Scientist: The target is a TusA-related sulfurtransferase from Anaerobranca, and the binder is a nanobody.

Target: MKEHFFNCGTETSLDLKRLRKQLKEMEVNDRIVIRLEGADAQQSEGIVEELERQGFDFQPHGGHEREYYYTAIKTR

Starting design: QVQLQESGGGLVQPGGSLRLSCAASGFTSRIASYGWFRQAPGKEREFVAASDKSGGSTNYADSVKGRFTISTDNAKNTVYLQMNSLNSGDTAVYYCAAGLLGPGGFLPRKLVAYWGQGTQVTVSS

Structure prediction before any mutation:
Amino acid sequence: MKEHFFNCGTETSLDLKRLRKQLKEMEVNDRIVIRLEGADAQQSEGIVEELERQGFDFQPHGGHEREYYYTAIKTR
Amino acid sequence: QVQLQESGGGLVQPGGSLRLSCAASGFTSRIASYGWFRQAPGKEREFVAASDKSGGSTNYADSVKGRFTISTDNAKNTVYLQMNSLNSGDTAVYYCAAGLLGPGGFLPRKLVAYWGQGTQVTVSS
Repeated sequence: MKEHFFNCGTETSLDLKRLRKQLKEMEVNDRIVIRLEGADAQQSEGIVEELERQGFDFQPHGGHEREYYYTAIKTR
Repeated sequence: QVQLQESGGGLVQPGGSLRLSCAASGFTSRIASYGWFRQAPGKEREFVAASDKSGGSTNYADSVKGRFTISTDNAKNTVYLQMNSLNSGDTAVYYCAAGLLGPGGFLPRKLVAYWGQGTQVTVSS
């Protein structure tokens, strides 16, 4: 079981392409923390769609000084 | 995709009460927060109330504090807005909102990922 980290910056389209590749290379039971620097609805929706499509269980976090991130585990 | 469907709107006299419901369907496990916004004719859509999904943290607009209560029923994927002591300033279309972030009941407009179709509340005297 490995732990991965990913930061989404302000370039949503490019960041989502990079996230997609990293998620594809993860093994079952690997974990990832995905931080969002400029969180908005479009970025968050793109992230959750990739997590769902690639077989992750995830939890959203946020509101602590606007620090927004997801924690996720690959289940399939 | 998440679909939100409001119900419970209608015509009410000043001082009266209404309870709005909003049922979420689809990929509801992605929802982190619920909220209610409203829009009166000729005005911008404004924040009313928000709750994290657990119901543990809530937030209200000053104009509705003490009169409105947001609550959640996660078994039914439903959020409610109990509106008491209604006045003419509450007349608006009320929209259910869902965010994919926003613990602590914080749901600014930019974090709303899904909107309902709206339900009309009319307070008339």

Numbering runs sequentially along each chain, without an antibody scheme. How does the nanobody sit?

Colleague: All structures and binding outcomes here are computed, not measured. CDR3 supplies most of the interface. Its L100 rests on the target's helix at S44 and E45, with a backbone hydrogen bond to target Y70, while L101 lies against target L36, S44, Y68 and Y70. Binder P103 meets target H61 and G62, and K110 and L111 follow the target's A39 to A41 stretch. Binder Y114 hydrogen-bonds to target E45. In CDR1, R30 forms salt bridges with target E45 and E52, and A32 touches target P60.

Scientist: Each mutant is made from the incumbent, the best design so far, and compared with it. What do G102P and P103F do?

Colleague: They are predicted to improve binding greatly, and both are carried forward. G102 has no stable partner, whereas P102 lies against the target's P60, H61 and G62 and makes a backbone hydrogen bond with G63. F103 gives up the old proline's contacts and only grazes target G63 and Y68. Proline at 102 may stiffen the loop in a useful shape, though the replacements share the credit.

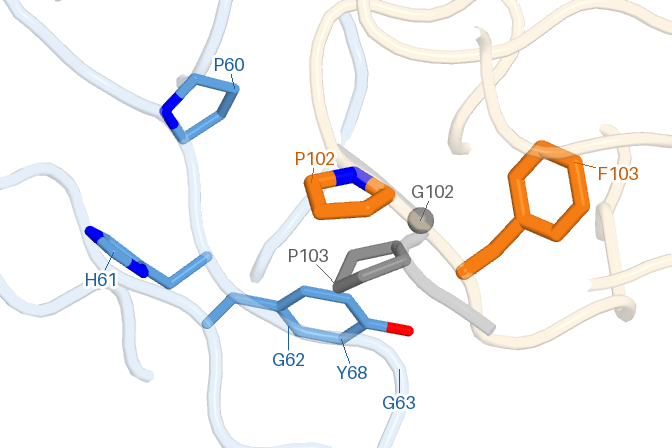
G102P and P103F beside target P60 to G63 and Y68, with old side chains gray, new ones orange and target residues blue. Here and below, any dashes link polar atoms that lie close in one sampled model; some don't hold up in repeat predictions, and the text doesn't count them.

Scientist: What about P102V with V112A?

Colleague: That mutant scores below the incumbent. V102 keeps the target's P60 and the bond to G63 but loses H61 and G62, although F103 settles against target Y68. Position 112 just brushes target A41 either way, so losing the proline ring seems the likelier cause.

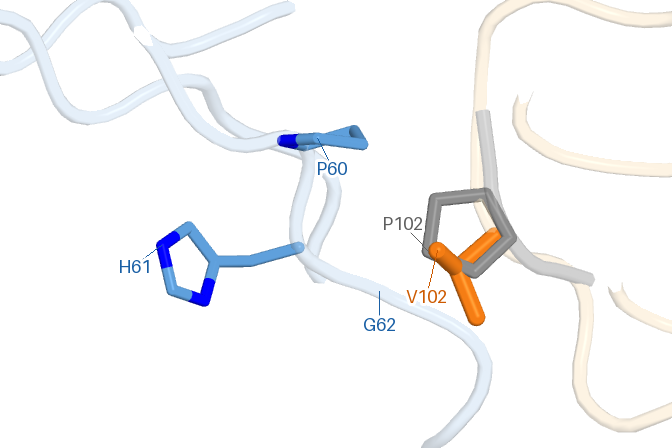
P102V beside target P60, H61 and G62.

Scientist: And L101I with L111S?

Colleague: It is predicted to bind more weakly. I101 keeps the target's S44 and Y68 but exchanges Y70 for A39. S111 hydrogen-bonds to the backbone of target A39 while losing leucine's contact with D40. The new polar bonds apparently do not make up for the two leucines' fit.

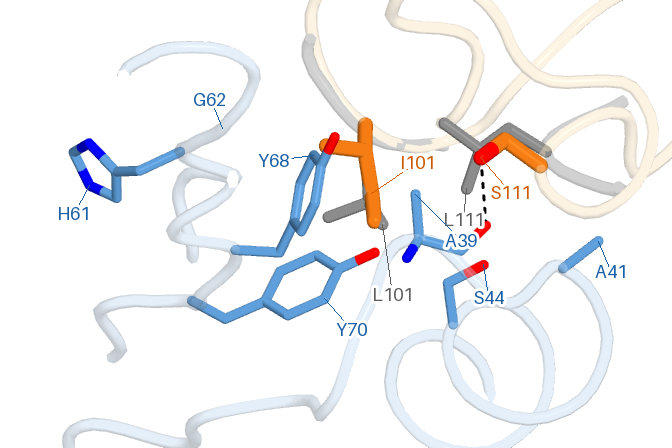
L101I and L111S among target residues including A39, S44, Y68 and Y70.

Scientist: How do P102A and F103L fare?

Colleague: They are predicted to be very damaging. A102 has a backbone bond to target G62 but none of proline's packing along P60 to G62. L103 gains contact with target Y68, which seems poor compensation for a smaller, more flexible residue at 102.

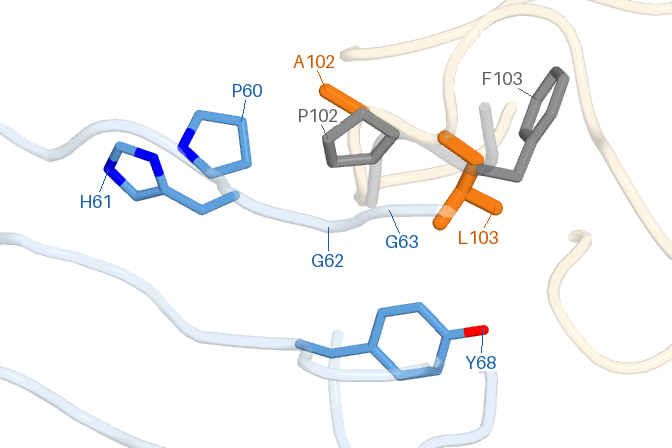
P102A and F103L near target P60 to G63 and Y68.

Scientist: Suppose F103L comes with L101E.

Colleague: The mutant scores far below the incumbent. It cannot be placed reliably on the target, so its contacts are unknown. L101 normally sits against target S44, Y68 and Y70, and burying a carboxylate beside those rings would probably be costly.

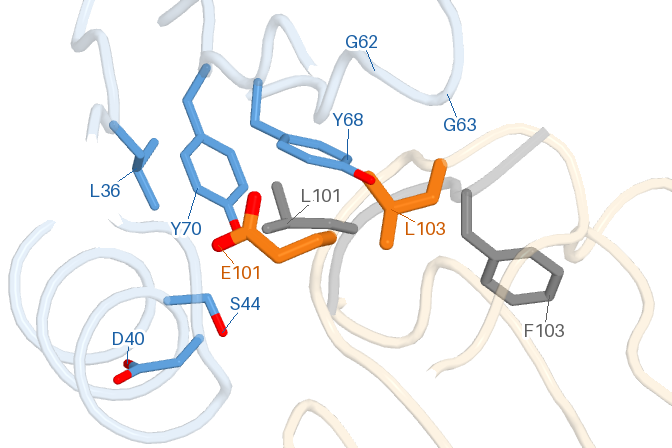
L101E and F103L laid onto the incumbent's pose, near target L36, S44, Y68 and Y70.

Scientist: What happens with L100Q and L111F?

Colleague: Predicted binding is much weaker, and the arrangement of the complex is uncertain. In the incumbent, L100 covers the target's S44, E45 and V48, and L111 its A39 and D40. Glutamine may be too polar for the first patch, or phenylalanine too bulky for the second.

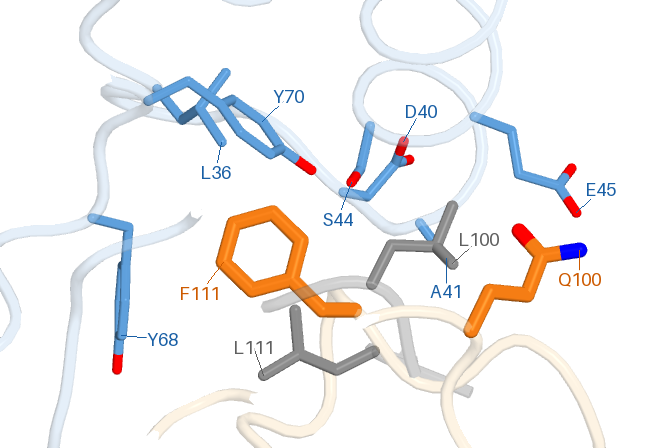
L100Q and L111F with target residues including D40, S44, E45 and Y70.

Scientist: And L100R with F103W?

Colleague: These are predicted to impair binding severely, again leaving no trustworthy placement. Arginine might seem suited to target E45, but leucine also covers the nonpolar V48. Both polar replacements at 100 hint that a hydrophobic side chain belongs there, though neither comes alone.

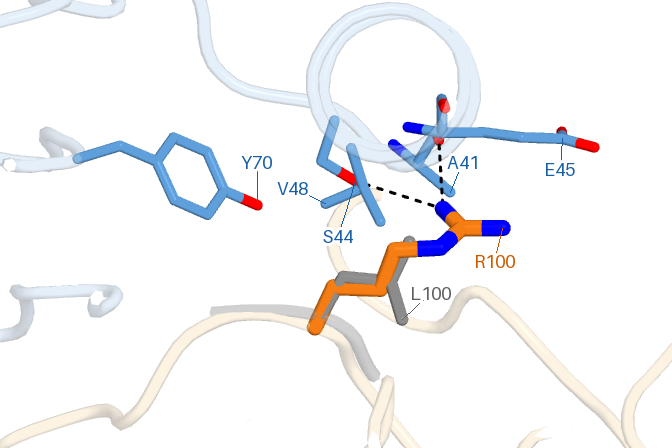
L100R beside target S44, E45, V48 and Y70.

Scientist: What do K110R and A113V do?

Colleague: This mutant is predicted to bind more tightly and becomes the incumbent. R110 keeps lysine's backbone bond to target A41, adds a hydrogen bond to the backbone of A39 and lies against D40. Where alanine hardly reaches target A41, V113 contacts both A41 and E45. Binder R30 and Y114 lose their bonds to E45, so the broader guanidinium group and the extra nonpolar bulk together appear to outweigh that loss.

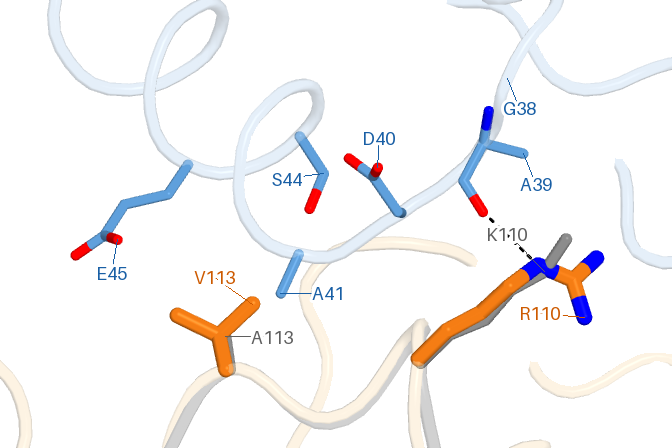
K110R and A113V beside target G38 to A41, S44 and E45.

Scientist: How about R30K with R110V?

Colleague: It scores far lower, with no dependable pose. The replacements remove one arginine that pairs with target E52 and another that holds target A39 and D40. Valine's side chain cannot hydrogen-bond, and lysine has less reach, so either could contribute.

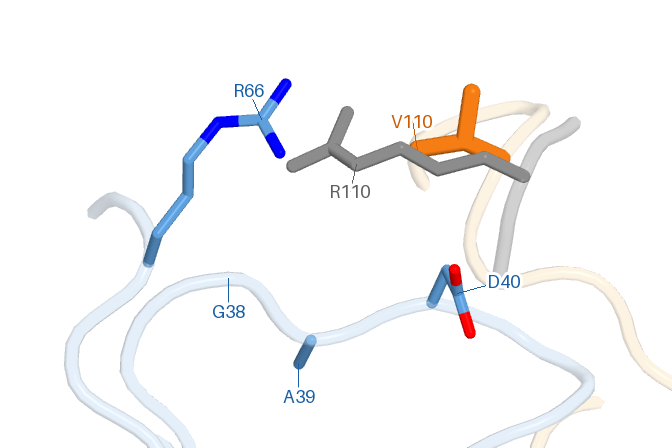
R110V near target G38, A39, D40 and R66.

Scientist: And P102Y with R110I?

Colleague: The pair is predicted to be highly damaging. Y102 makes a backbone bond to target G62 but loses proline's contact with P60 and H61. I110 retains target D40 and the backbone bond to A41, but not the bond to A39. Binder Y114 regains its bond to target E45, apparently too little to offset these losses.

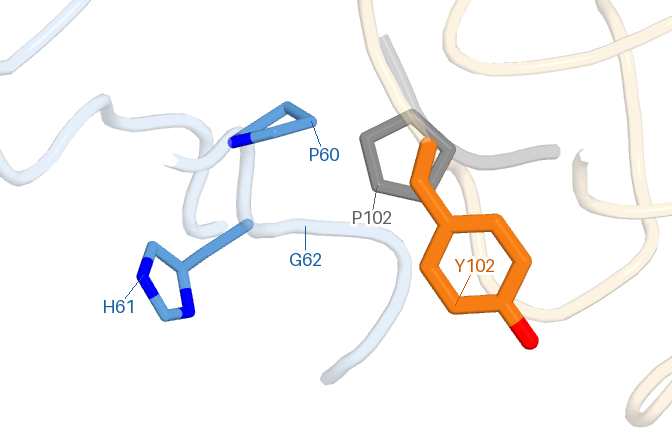
P102Y beside target P60, H61 and G62.

Scientist: What do P102A and F103L do in this incumbent?

Colleague: Once more, the mutant is predicted to bind much more weakly. This time A102 keeps the target's P60 and H61 and adds a backbone bond to G62, while L103 gains target Y68. The contacts do not explain the result; lost loop rigidity is one possibility.

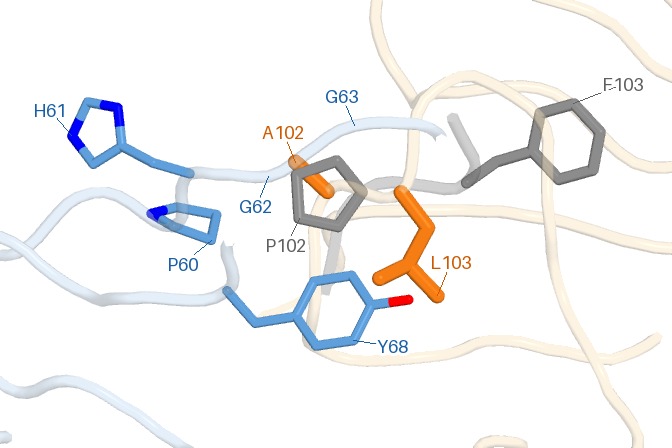
P102A and F103L with target P60 to G63 and Y68.

Scientist: What about R30H and V112Y?

Colleague: They score far below the incumbent. H30 touches the target's V48, E52 and F58, but has a hydrogen bond to E52 in place of the salt bridge. Y112, like valine, only skims target A41. Elsewhere, binder F27 gains target E52, F106 and L107 gain target Y68, and A32 loses target P60. Histidine is mostly neutral, so charge may matter more here than added contact.

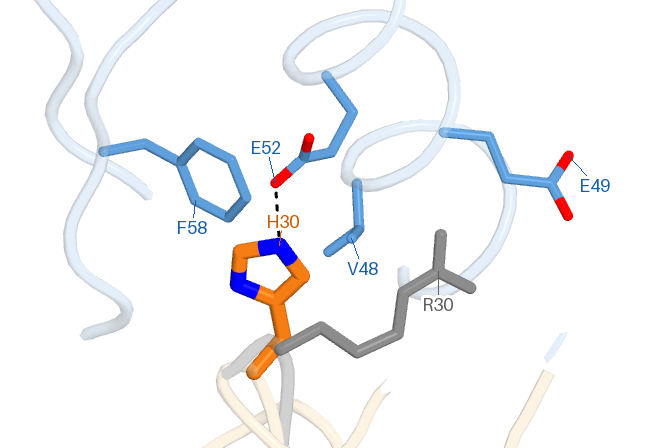
R30H beside target V48, E49, E52 and F58.

Scientist: And L101P with G104L?

Colleague: They are predicted to impair binding greatly, and no convincing complex emerges. Proline removes the leucine that fits against target S44, Y68 and Y70, and it constrains the backbone. G104 scarcely meets target G63, but may permit a turn that leucine disfavors.

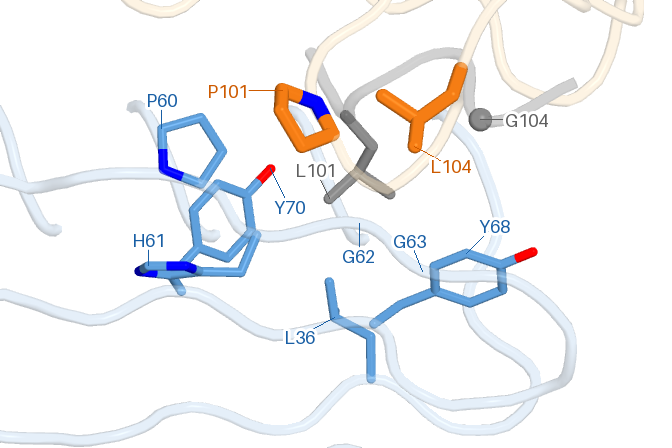
L101P and G104L near target L36, P60 to G63, Y68 and Y70.

Scientist: How does L101D with R110T fare?

Colleague: Much weaker binding is predicted, without a reliable structure to inspect. Aspartate would bring charge against the target's tyrosines, as glutamate would, and threonine is probably too short to reproduce arginine's bond to target A39.

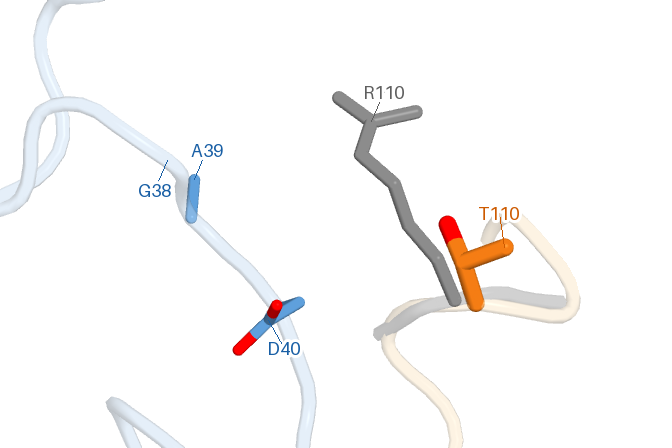
R110T laid onto the incumbent's pose, beside target G38, A39 and D40.

Scientist: What if R30K is paired with V113A?

Colleague: That combination is predicted to be very damaging. K30 stays against target V48 but loses the salt bridge to E52. A113 withdraws from target E45 and hardly reaches A41, although Y114 recovers its bond to E45. Positive charge alone may not suffice at 30, but the lost valine could also be responsible.

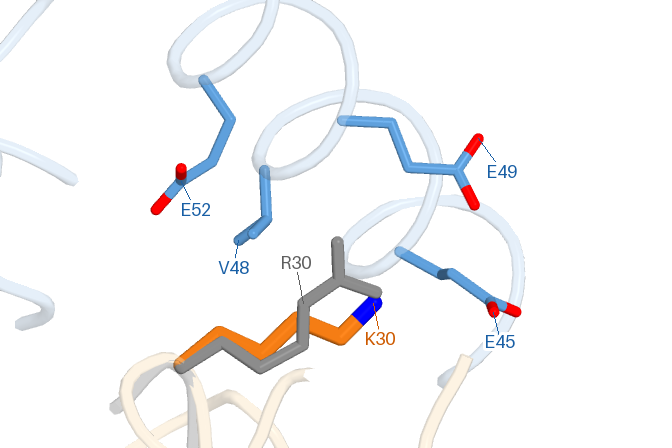
R30K beside target E45, V48, E49 and E52.

Scientist: And R110K with Y114F?

Colleague: This mutant scores far below the incumbent, conservative as both replacements are. K110 keeps only the backbone bond to target A41, losing A39 and D40. Position 114 grazes target E45 with either ring. The visible loss is at 110, though the missing tyrosine hydroxyl may count too.

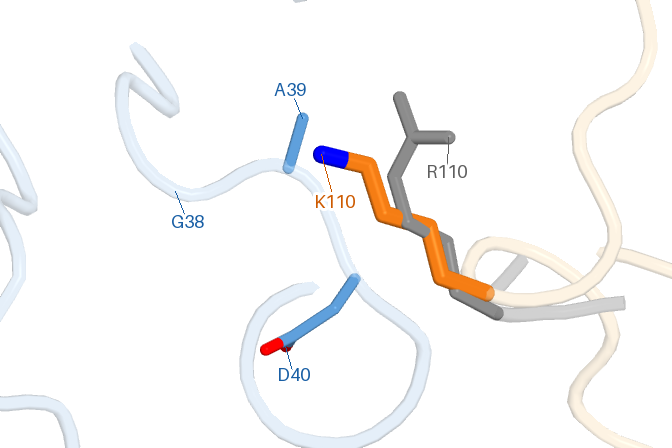
R110K beside target G38, A39 and D40.

Scientist: What do F27R and G99I do?

Colleague: They are predicted to be advantageous, and both pass into the new incumbent. F27 has no lasting contact, whereas R27 forms a salt bridge with target E52. Binder R30 adds one with target E49, and Y114 again rests against and hydrogen-bonds to target E45. More positive charge plausibly suits this acidic helix. Neither residue at 99 steadily touches the target, but isoleucine might help by shaping CDR3.

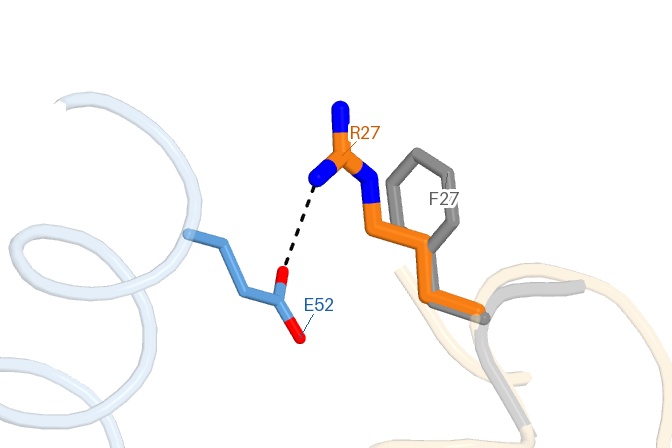
F27R beside target E52.

Scientist: How about V112Y with V113N?

Colleague: The mutant is predicted to bind far more weakly, and its position is unresolved. Asparagine puts a polar amide where valine fits against target A41 and E45. V112 is only at the fringe of A41, but both mutants with tyrosine there fare badly, so its bulk may also hurt.

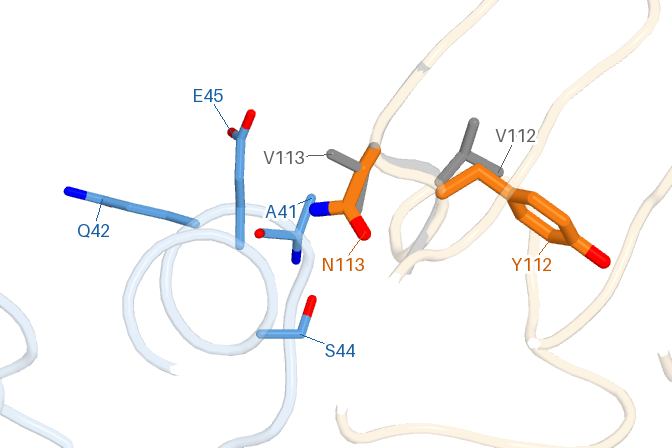
V112Y and V113N laid onto the incumbent's pose, near target A41, Q42, S44 and E45.

Scientist: And G105S with Y114I?

Colleague: They are predicted to impair binding severely, with no credible placement. Isoleucine cannot supply tyrosine's hydrogen bond to target E45. G105 has no stable target partner, though serine there could disturb the loop's shape.

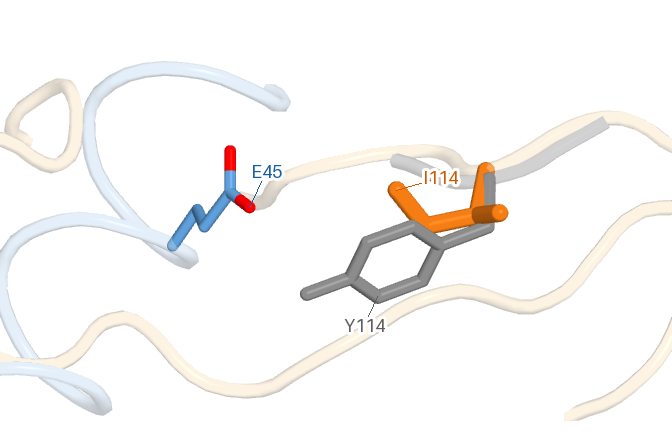
Y114I laid onto the incumbent's pose, beside target E45.

Scientist: Which design comes out best overall?

Colleague: The one carrying F27R, G99I, G102P, P103F, K110R and A113V. It scores far above the start, and its interface is predicted with confidence.

Its sequence is: QVQLQESGGGLVQPGGSLRLSCAASGRTSRIASYGWFRQAPGKEREFVAASDKSGGSTNYADSVKGRFTISTDNAKNTVYLQMNSLNSGDTAVYYCAAILLPFGGFLPRRLVVYWGQGTQVTVSS

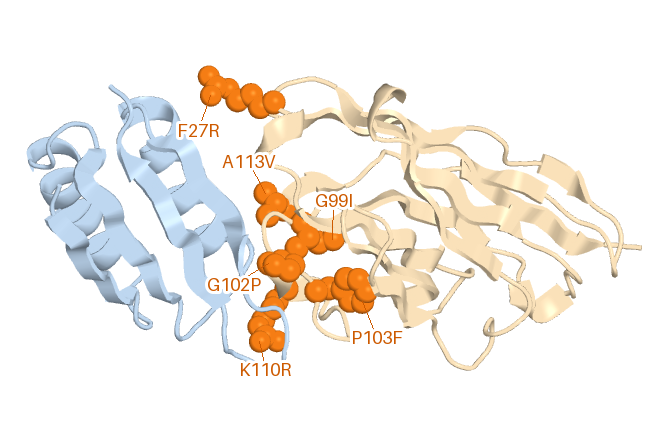
The final complex, with the target pale blue, the binder pale orange and side chains that differ from the start as orange spheres.

Scientist: So what does this target want from a binder?

Colleague: The predictions favor a hydrophobic center, with leucine at 100 against the target's S44, E45 and V48, and leucine at 101 against its L36, Y68 and Y70. Beside them, they prefer proline at 102, lying along target P60 to G62. Around target A39 to A41, they favor arginine at 110 for hydrogen bonding, with leucine at 111 and valine at 113 for packing. The target's acidic helix is best matched by arginines at 27 and 30, which between them pair with E49 and E52, and by tyrosine at 114 bonding to E45.

They disfavor polar or charged residues at 100 and 101, replacing P102, and a smaller or polar side chain at 113. Even mutants with lysine for arginine or isoleucine for leucine score lower. Since the replacements all come in pairs, each preference at a single position remains an inference.